Designing a nanobody against FlgN

An arginine in a loop of the bacterial flagellar protein FlgN marked this binding site, its positive charge sitting beside a stretch of hydrophobic side chains. The binder was a nanobody of 112 residues. All structures and outcomes here were computed, with the effect of each change inferred from prediction and never measured.

Target: MITTKKTAQDILQEELLKERIAVLTRASERLTQALDTLKGIEAGIDEDMALLKAQGESPEFFGPEYRHRAKLISGVNEKIDQFNTAREYAEVRMYYLIVTREALGLRRHQRIEEFYRIPPRKQRLVER

Starting nanobody: EVQLVESGGGLVQAGGSLRLSCVASGIILSEDFVAWYRQPPGNERDWVATILFTQPFYADSVKGRFTVSRDNAKNTLYLQMNSLEPEDTATYYCWDDDAVIWGQGTLVTVSS

Predicted structure:
Amino acid sequence: MITTKKTAQDILQEELLKERIAVLTRASERLTQALDTLKGIEAGIDEDMALLKAQGESPEFFGPEYRHRAKLISGVNEKIDQFNTAREYAEVRMYYLIVTREALGLRRHQRIEEFYRIPPRKQRLVER
Amino acid sequence: EVQLVESGGGLVQAGGSLRLSCVASGIILSEDFVAWYRQPPGNERDWVATILFTQPFYADSVKGRFTVSRDNAKNTLYLQMNSLEPEDTATYYCWDDDAVIWGQGTLVTVSS
């Protein structure tokens, strides 16, 4: 029962809970930012994949068109590596968010995981 | 469809009062964690007030001036805002731990 005459222990416990709420809010924001970063990298990958489709299939010779395609594939693979690294960071942020929720006694995390869904890893393209 | 709909915002003079409402539809408001946040123009979203289980908590900037409450029969979260200051100008959002969504918000403008 909370009254205007709280004990020192009650005041300390309230301050600790307020600090945990602030930490929770920050953890949610950081995970959101990590997911936004993933969306940005993915958009870049999708754009480069469209360029590869516009080029058609692999050339038979080591001419200029072959080397240009190889550079595009290498660039996509660098972005895929960036995406997978950013994905690992997002998983760490999700874990931290879950830990901060449990510190508040919040034990149901399924909806949080659905709302902040982290996309699967991407596979590198085979160079030709 | 799960929705959180905030209302009750508007233009008010400093020192005035407003009561915000957040009506949940498609879901019953969380018994564990419901909250009010606000986003001042051009700034990040800040935490304002929470009901954690049965206990209310407030950011220091609003303590003593704002009161969070809920009416389970109406599936509604409230924020009573008194002694409003220009620094309280923001779009106010509610948050429900079970819904895990933001509403569209309700704008509060406090003029000096």

Numbering runs sequentially along each chain, without an antibody scheme. That arginine was target R108, and nanobody D32 and D98 both formed salt bridges with it. Each candidate was made from, and compared with, the current lead, initially the starting nanobody. Mutations always refer to the nanobody.

1. F33I+D98N+V100S changed CDR1 and CDR3. F33 had rested against target L24 and L106, D98 had paired with target R108, and V100 had met target R111, I112 and F115. The combination was predicted to be very harmful. No reliable pose emerged, perhaps because charge and hydrophobic surface were removed together.

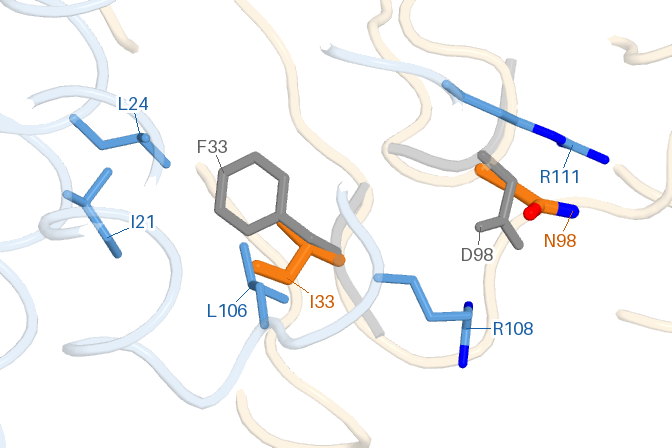
F33I and D98N overlaid on the earlier pose near target L24, L106 and R108, with old side chains gray, new ones orange and target residues blue. Throughout, dashed lines are the polar contacts of just the one model drawn; the text goes by what most predictions agree on, which may be fewer bonds.

2. F33M+V100T replaced the ring against target L24 and L106 and the valine beside target I112 and F115. The modelled interaction got much weaker, and its geometry became uncertain. Flexible methionine may substitute poorly for a flat ring, though threonine's added hydroxyl could also have contributed.

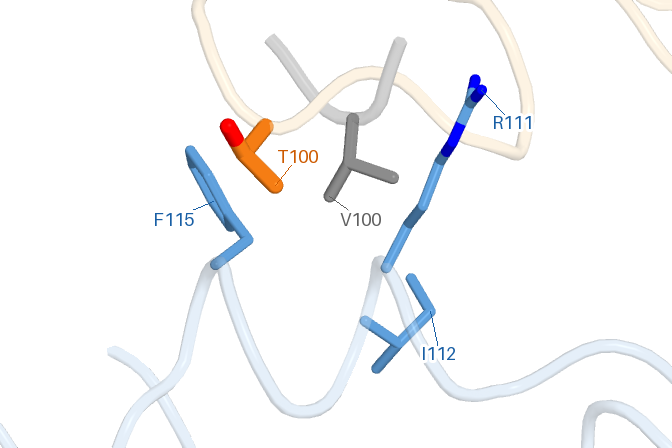
V100T overlaid on the earlier pose beside target R111, I112 and F115.

3. L52I+V100F altered a CDR2 leucine that grazed target L17, L104 and L106, along with the valine against target R111, I112 and F115. This candidate was predicted to bind more weakly and could not be placed with confidence. Both replacements were hydrophobic, so shape was a likelier problem than polarity.

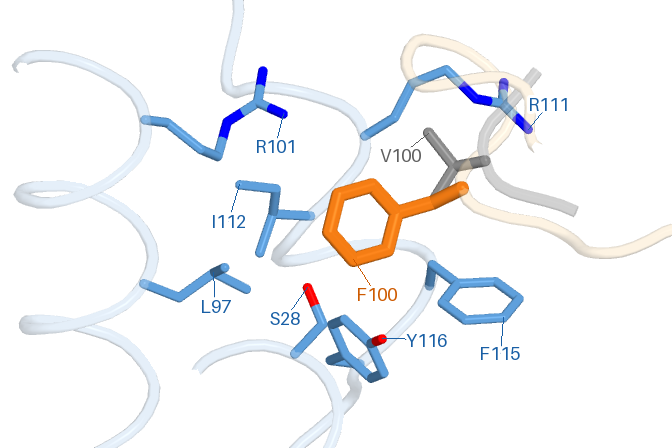
V100F with target R101, R111, I112, F115 and neighbors.

4. L52V+D98T+I101L changed the aspartate paired with target R108, plus two residues with only glancing contacts: L52 near target L17 and I101 near target F115. Predicted binding fell sharply, leaving no dependable pose. Threonine cannot form a salt bridge, but its effect could not be separated from the other mutations.

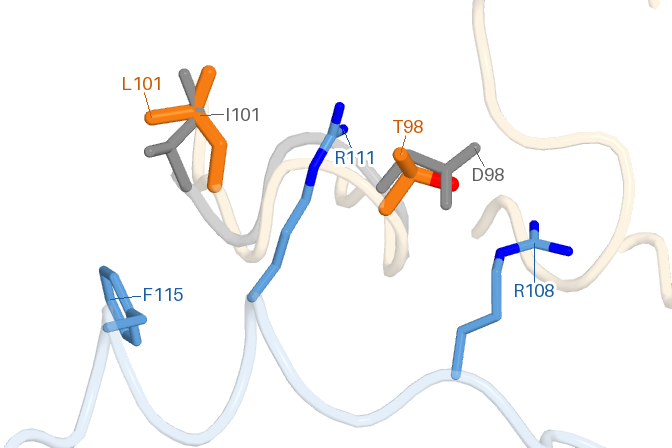
D98T and I101L overlaid on the earlier pose near target R108, R111 and F115.

5. P56V+A99D+I101V worked at the margins. P56 in CDR2 had no steady target contact, while A99 and I101 brushed target R111 and F115, respectively. The set was predicted to be strongly harmful, and the placement became unreliable. Such faint contacts did not explain the result, although losing proline might have changed the loop's shape.

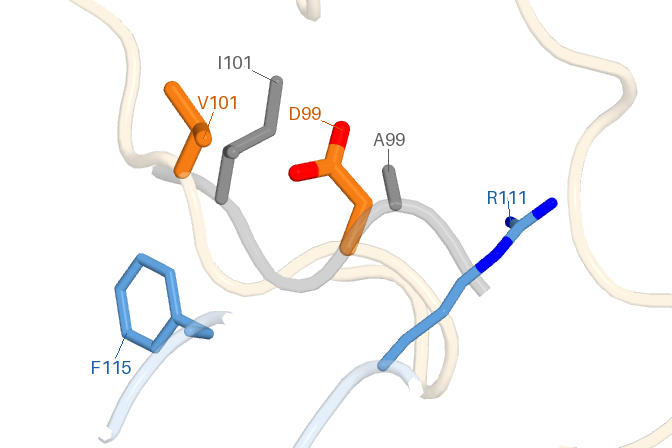
A99D and I101V overlaid on the earlier pose near target R111 and F115.

6. L52T+I101L replaced the leucine skimming target L17, L104 and L106 and the isoleucine skimming target F115. The modelled interaction was far weaker, with no settled pose. Threonine may have been too short or polar for a neighborhood of leucines.

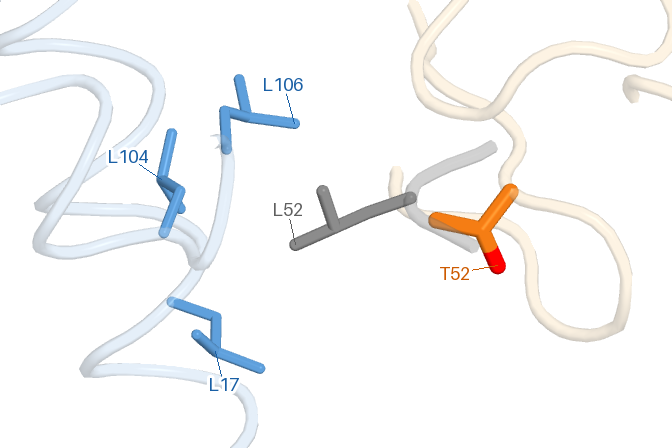
L52T overlaid on the earlier pose among target L17, L104 and L106.

7. D32Y+F33L changed adjacent CDR1 residues, one paired with target R108 and the other lying against target L24 and L106. Much weaker binding was predicted, and no trustworthy arrangement was found. Tyrosine removed a negative charge and leucine removed a ring, either of which could have mattered.

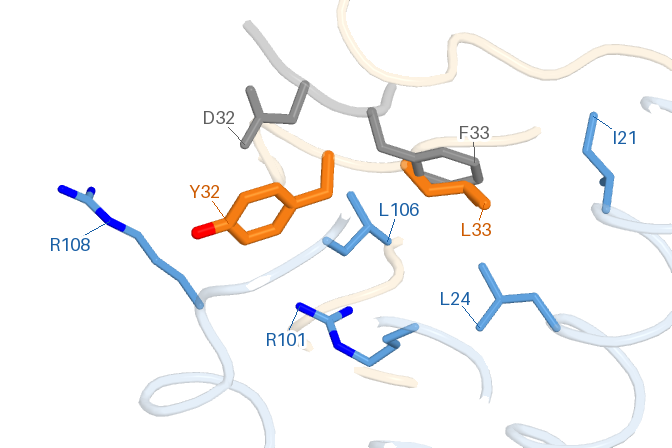
F33L and D32Y near target L24, L106 and R108.

8. D32G+L52Y+Y58V replaced an acidic partner of target R108, the leucine near target L17, and a CDR2 tyrosine that just reached target K18. These mutations were predicted to do considerable harm, and the pose was unresolved. Losing the salt bridge and crowding position 52 were both plausible causes.

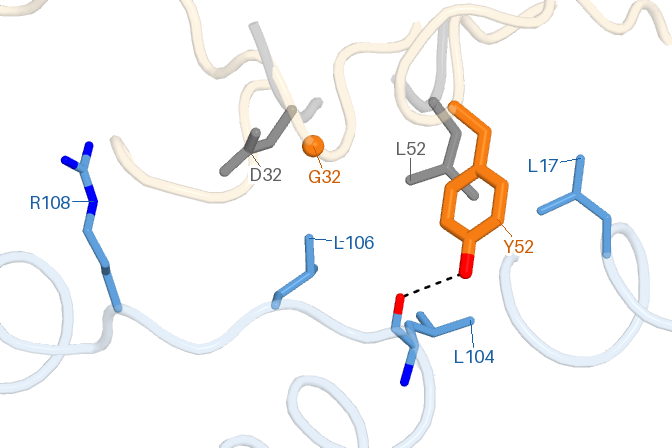
L52Y and D32G with target L17, L104, L106 and R108.

9. F33N+V100M altered the hydrophobic contacts with target L24 and L106 and with target I112 and F115. The modelled interaction weakened greatly, without a credible pose. Asparagine's polar amide seemed a poor match for leucines, and methionine may have been too long for position 100.

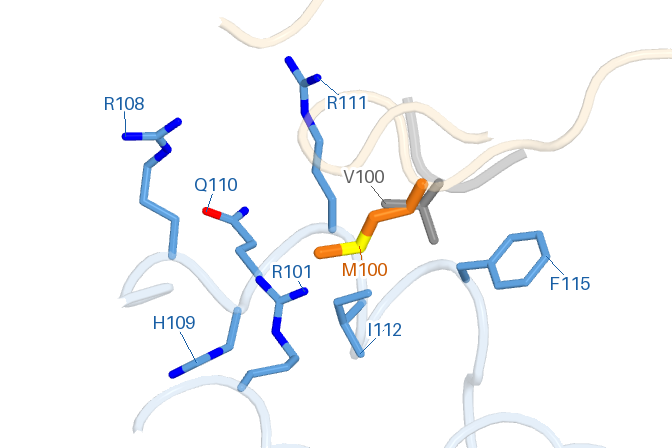
V100M overlaid on the earlier pose near target R108, R111, I112 and F115.

10. Q55M+F57R+D97H spanned CDR2 and CDR3. Q55 had no lasting target contact, F57 lay along target E14, L17, K18 and I21, and D97 formed a salt bridge with target R101. The candidate was predicted to bind far more weakly and had no clear placement. Histidine removed the charge facing R101, while arginine may have been unwelcome beside K18.

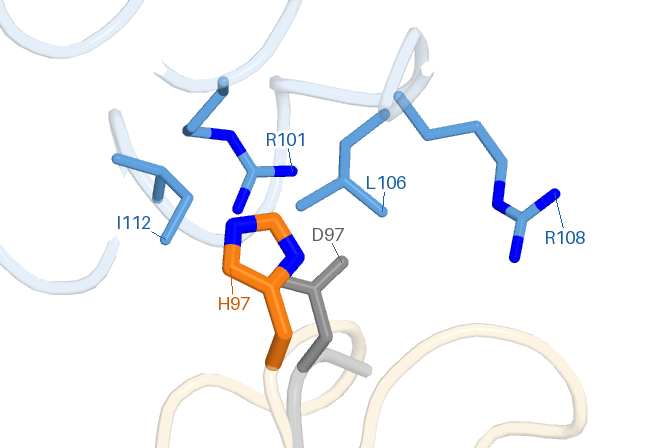
D97H overlaid on the earlier pose near target R101, L106, R108 and I112.

11. L52F+Q55F put rings in place of a leucine lightly touching target L17, L104 and L106 and a glutamine with no stable contact. The pair was predicted to be very harmful, with the pose left in doubt. The extra bulk may have distorted CDR2, but the original contacts offered little explanation.

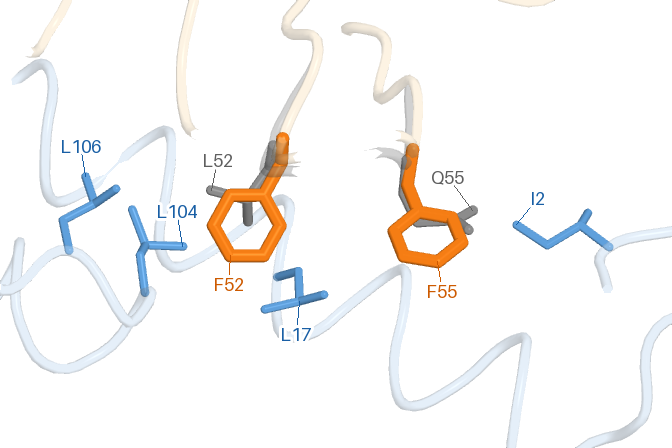
L52F and Q55F overlaid on the earlier pose with target I2, L17, L104 and L106.

12. T50S+D97Y changed a CDR2 threonine against target I21 and the aspartate paired with target R101. The modelled interaction got weaker, and no pose was dependable. Serine lacked threonine's methyl group and tyrosine lacked the charge, so both contacts may have suffered.

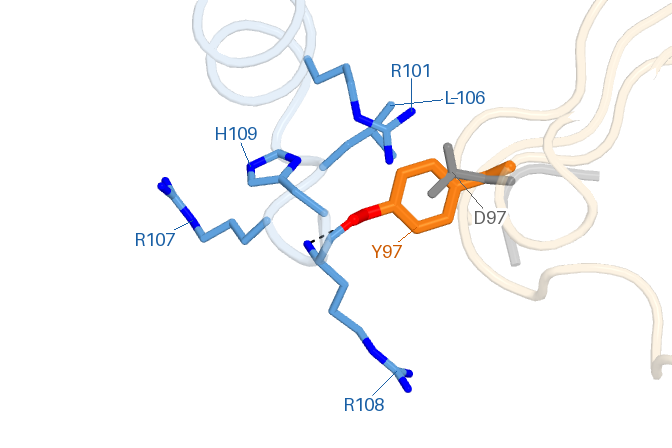
D97Y near target R101, L106 and R108.

13. F57R+A99Q replaced the ring along target E14, L17, K18 and I21 and the alanine grazing target R111. Predicted binding dropped steeply, again without a convincing pose. Arginine might have paired with E14, but a positive charge probably suited K18 and the hydrophobic residues poorly.

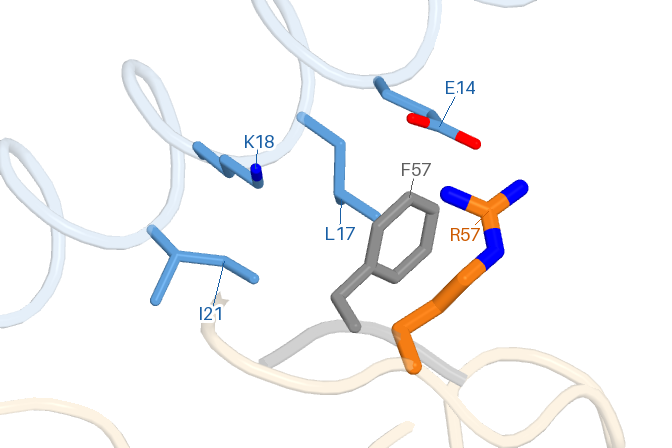
F57R beside target E14, L17, K18 and I21.

14. F57L+D98G changed that same ring and the aspartate that bridged to target R108 and made a backbone hydrogen bond with target R111. This candidate was predicted to bind more tightly and became the current lead. L57 kept contact with target E14 and L17, while G98 only brushed target I112 and F115. Target R111 gained contact with nanobody I27 and a salt bridge with nanobody D96, which may have offset the lost pairing. Neither mutation was tested alone.

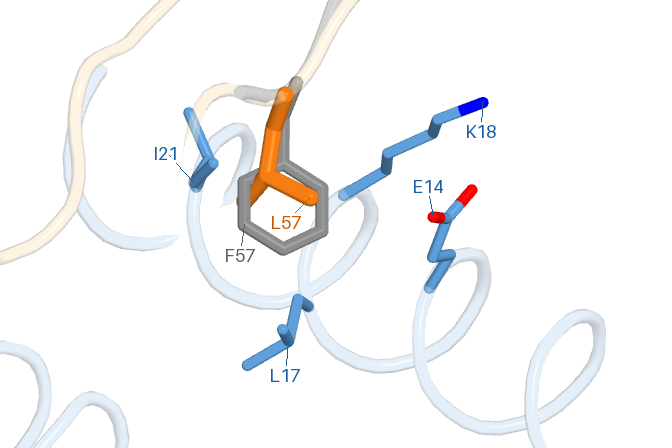
F57L beside target E14, L17, K18 and I21.

15. L52N+L57Y+A99L replaced leucines that now rested on target L17, with L57 also meeting target E14, and an alanine skimming target F115 and Y116. The modelled interaction became much weaker, and the placement was uncertain. Adding polar groups around L17 was one plausible cause.

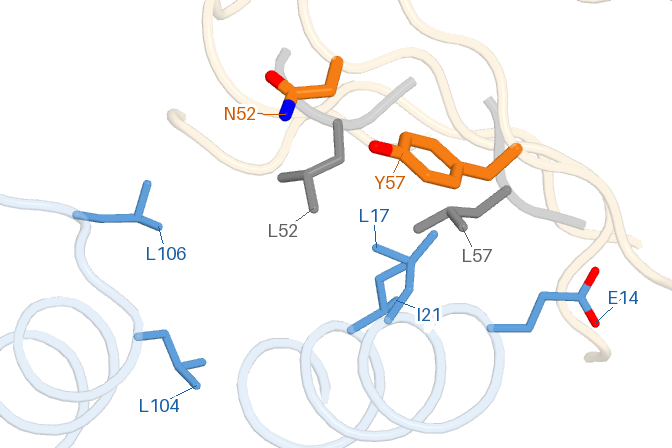
L57Y and L52N near target E14, L17, I21 and L106.

16. W95V+G98D changed a CDR3 tryptophan against target L24 and the glycine near target I112 and F115. Together they were predicted to be harmless but no improvement, so the current lead stayed. V95 made no steady contact, and D98 merely grazed target R101 and I112. Restoring the aspartate did not, in this setting, restore its salt bridge.

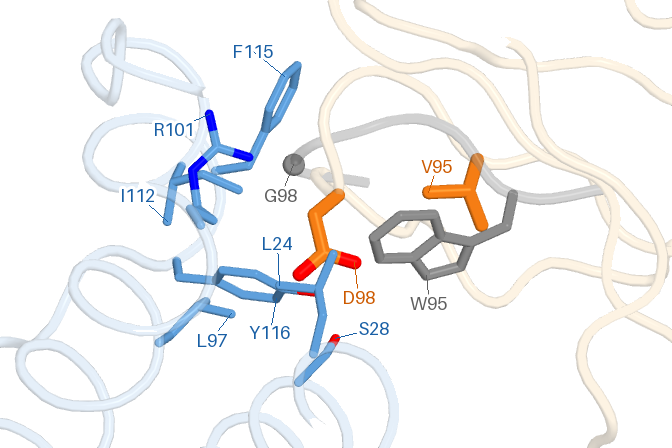
G98D and W95V with target L24, R101, I112 and F115.

17. Y58E+G98D replaced a tyrosine that had a backbone hydrogen bond with target K18, and the same lightly engaged glycine. The modelled interaction got stronger, and both mutations were carried forward. D98 regained its salt bridge with target R108 and its backbone hydrogen bond with target R111, while E58 made only faint contact with K18. Nanobody W95 now met target I112 and nanobody L57 reached K18, though a few contacts elsewhere were lost. The recovered pairing probably helped, but E58 may have shared the credit.

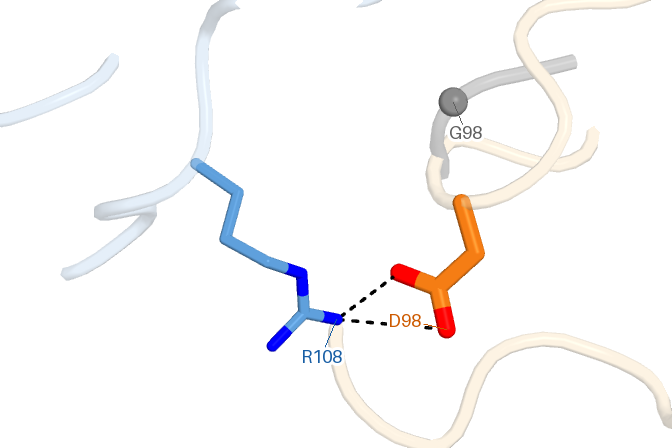
G98D beside target R108, with the old binder overlaid on the new pose.

18. E31R+T54G+V100A changed a CDR1 and a CDR2 residue without steady target contacts, plus the valine against target R111, I112 and F115. The trio was predicted to be helpful and became the current lead. R31 and G54 made no steady contacts either, and A100 kept R111 and I112. Nanobody W102 now met target F115 and nanobody F53 met target L106, while nanobody L52 lost target L104. The smaller alanine may have made room for W102, although its effect was not isolated.

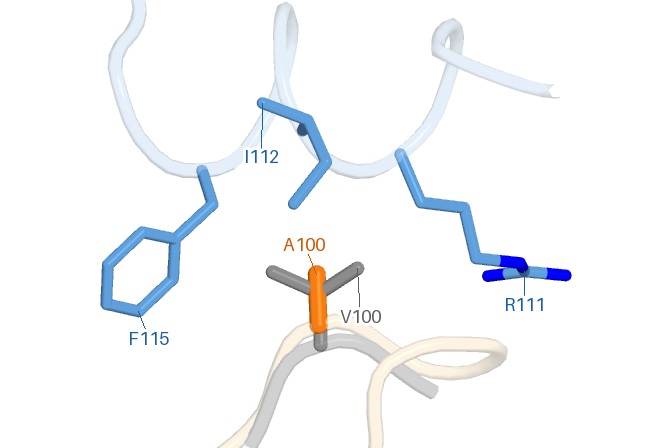
V100A with target R111, I112 and F115.

19. D32E+L57I+D97K altered the aspartates paired with target R108 and R101 and the leucine along target E14, L17 and K18. Far weaker binding was predicted, so the current lead stayed. The pose shifted: E32 only grazed target L106 and R107, and I57 kept just L17. K97 touched L106 and made a backbone hydrogen bond with R101, but placed like charges together. The lost salt bridges and that repulsion probably outweighed new hydrophobic contacts from nanobody F33 and W95.

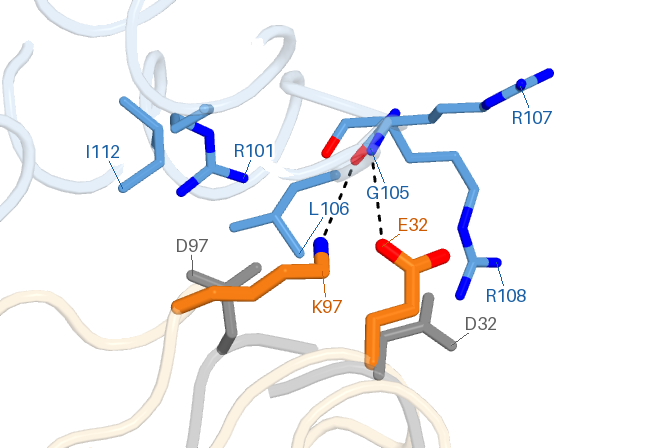
D97K and D32E near target R101, L106, R107 and R108.

The best design was candidate 18, carrying E31R+T54G+F57L+Y58E+V100A, with D98 restored. It was predicted to bind far more tightly than the starting nanobody, and its modelled interface was confident.

Final nanobody: EVQLVESGGGLVQAGGSLRLSCVASGIILSRDFVAWYRQPPGNERDWVATILFGQPLEADSVKGRFTVSRDNAKNTLYLQMNSLEPEDTATYYCWDDDAAIWGQGTLVTVSS

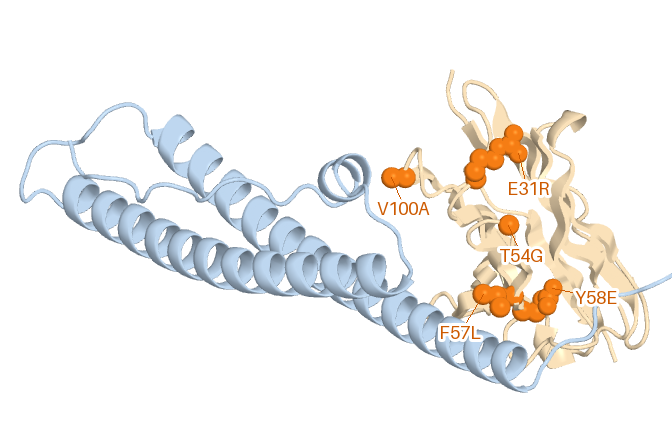
The final complex, with the target pale blue, the nanobody pale orange and side chains differing from the start as orange spheres.

For this target, the predictions favored aspartates facing its arginines: nanobody D32 and D98 at target R108, and nanobody D97 at target R101. Every candidate that replaced D32 or D97 fared worse, even with glutamate at 32, whereas position 98 could accommodate glycine. In the framework, nanobody D60 also paired with target K18.

The predictions also favored hydrophobic side chains of particular shapes. Nanobody F33 covered target L24 and L106, nanobody L52 and L57 met target L17, and nanobody W47 and T50 met target I21. A small alanine at 100 joined nanobody W95 and W102 around target I112 and F115.

The changes to avoid, by these predictions, were replacing F33 or L52, putting arginine at 57, placing a positive charge opposite target R101, and enlarging position 100. Because mutations always came in combinations, each of these preferences remains an inference.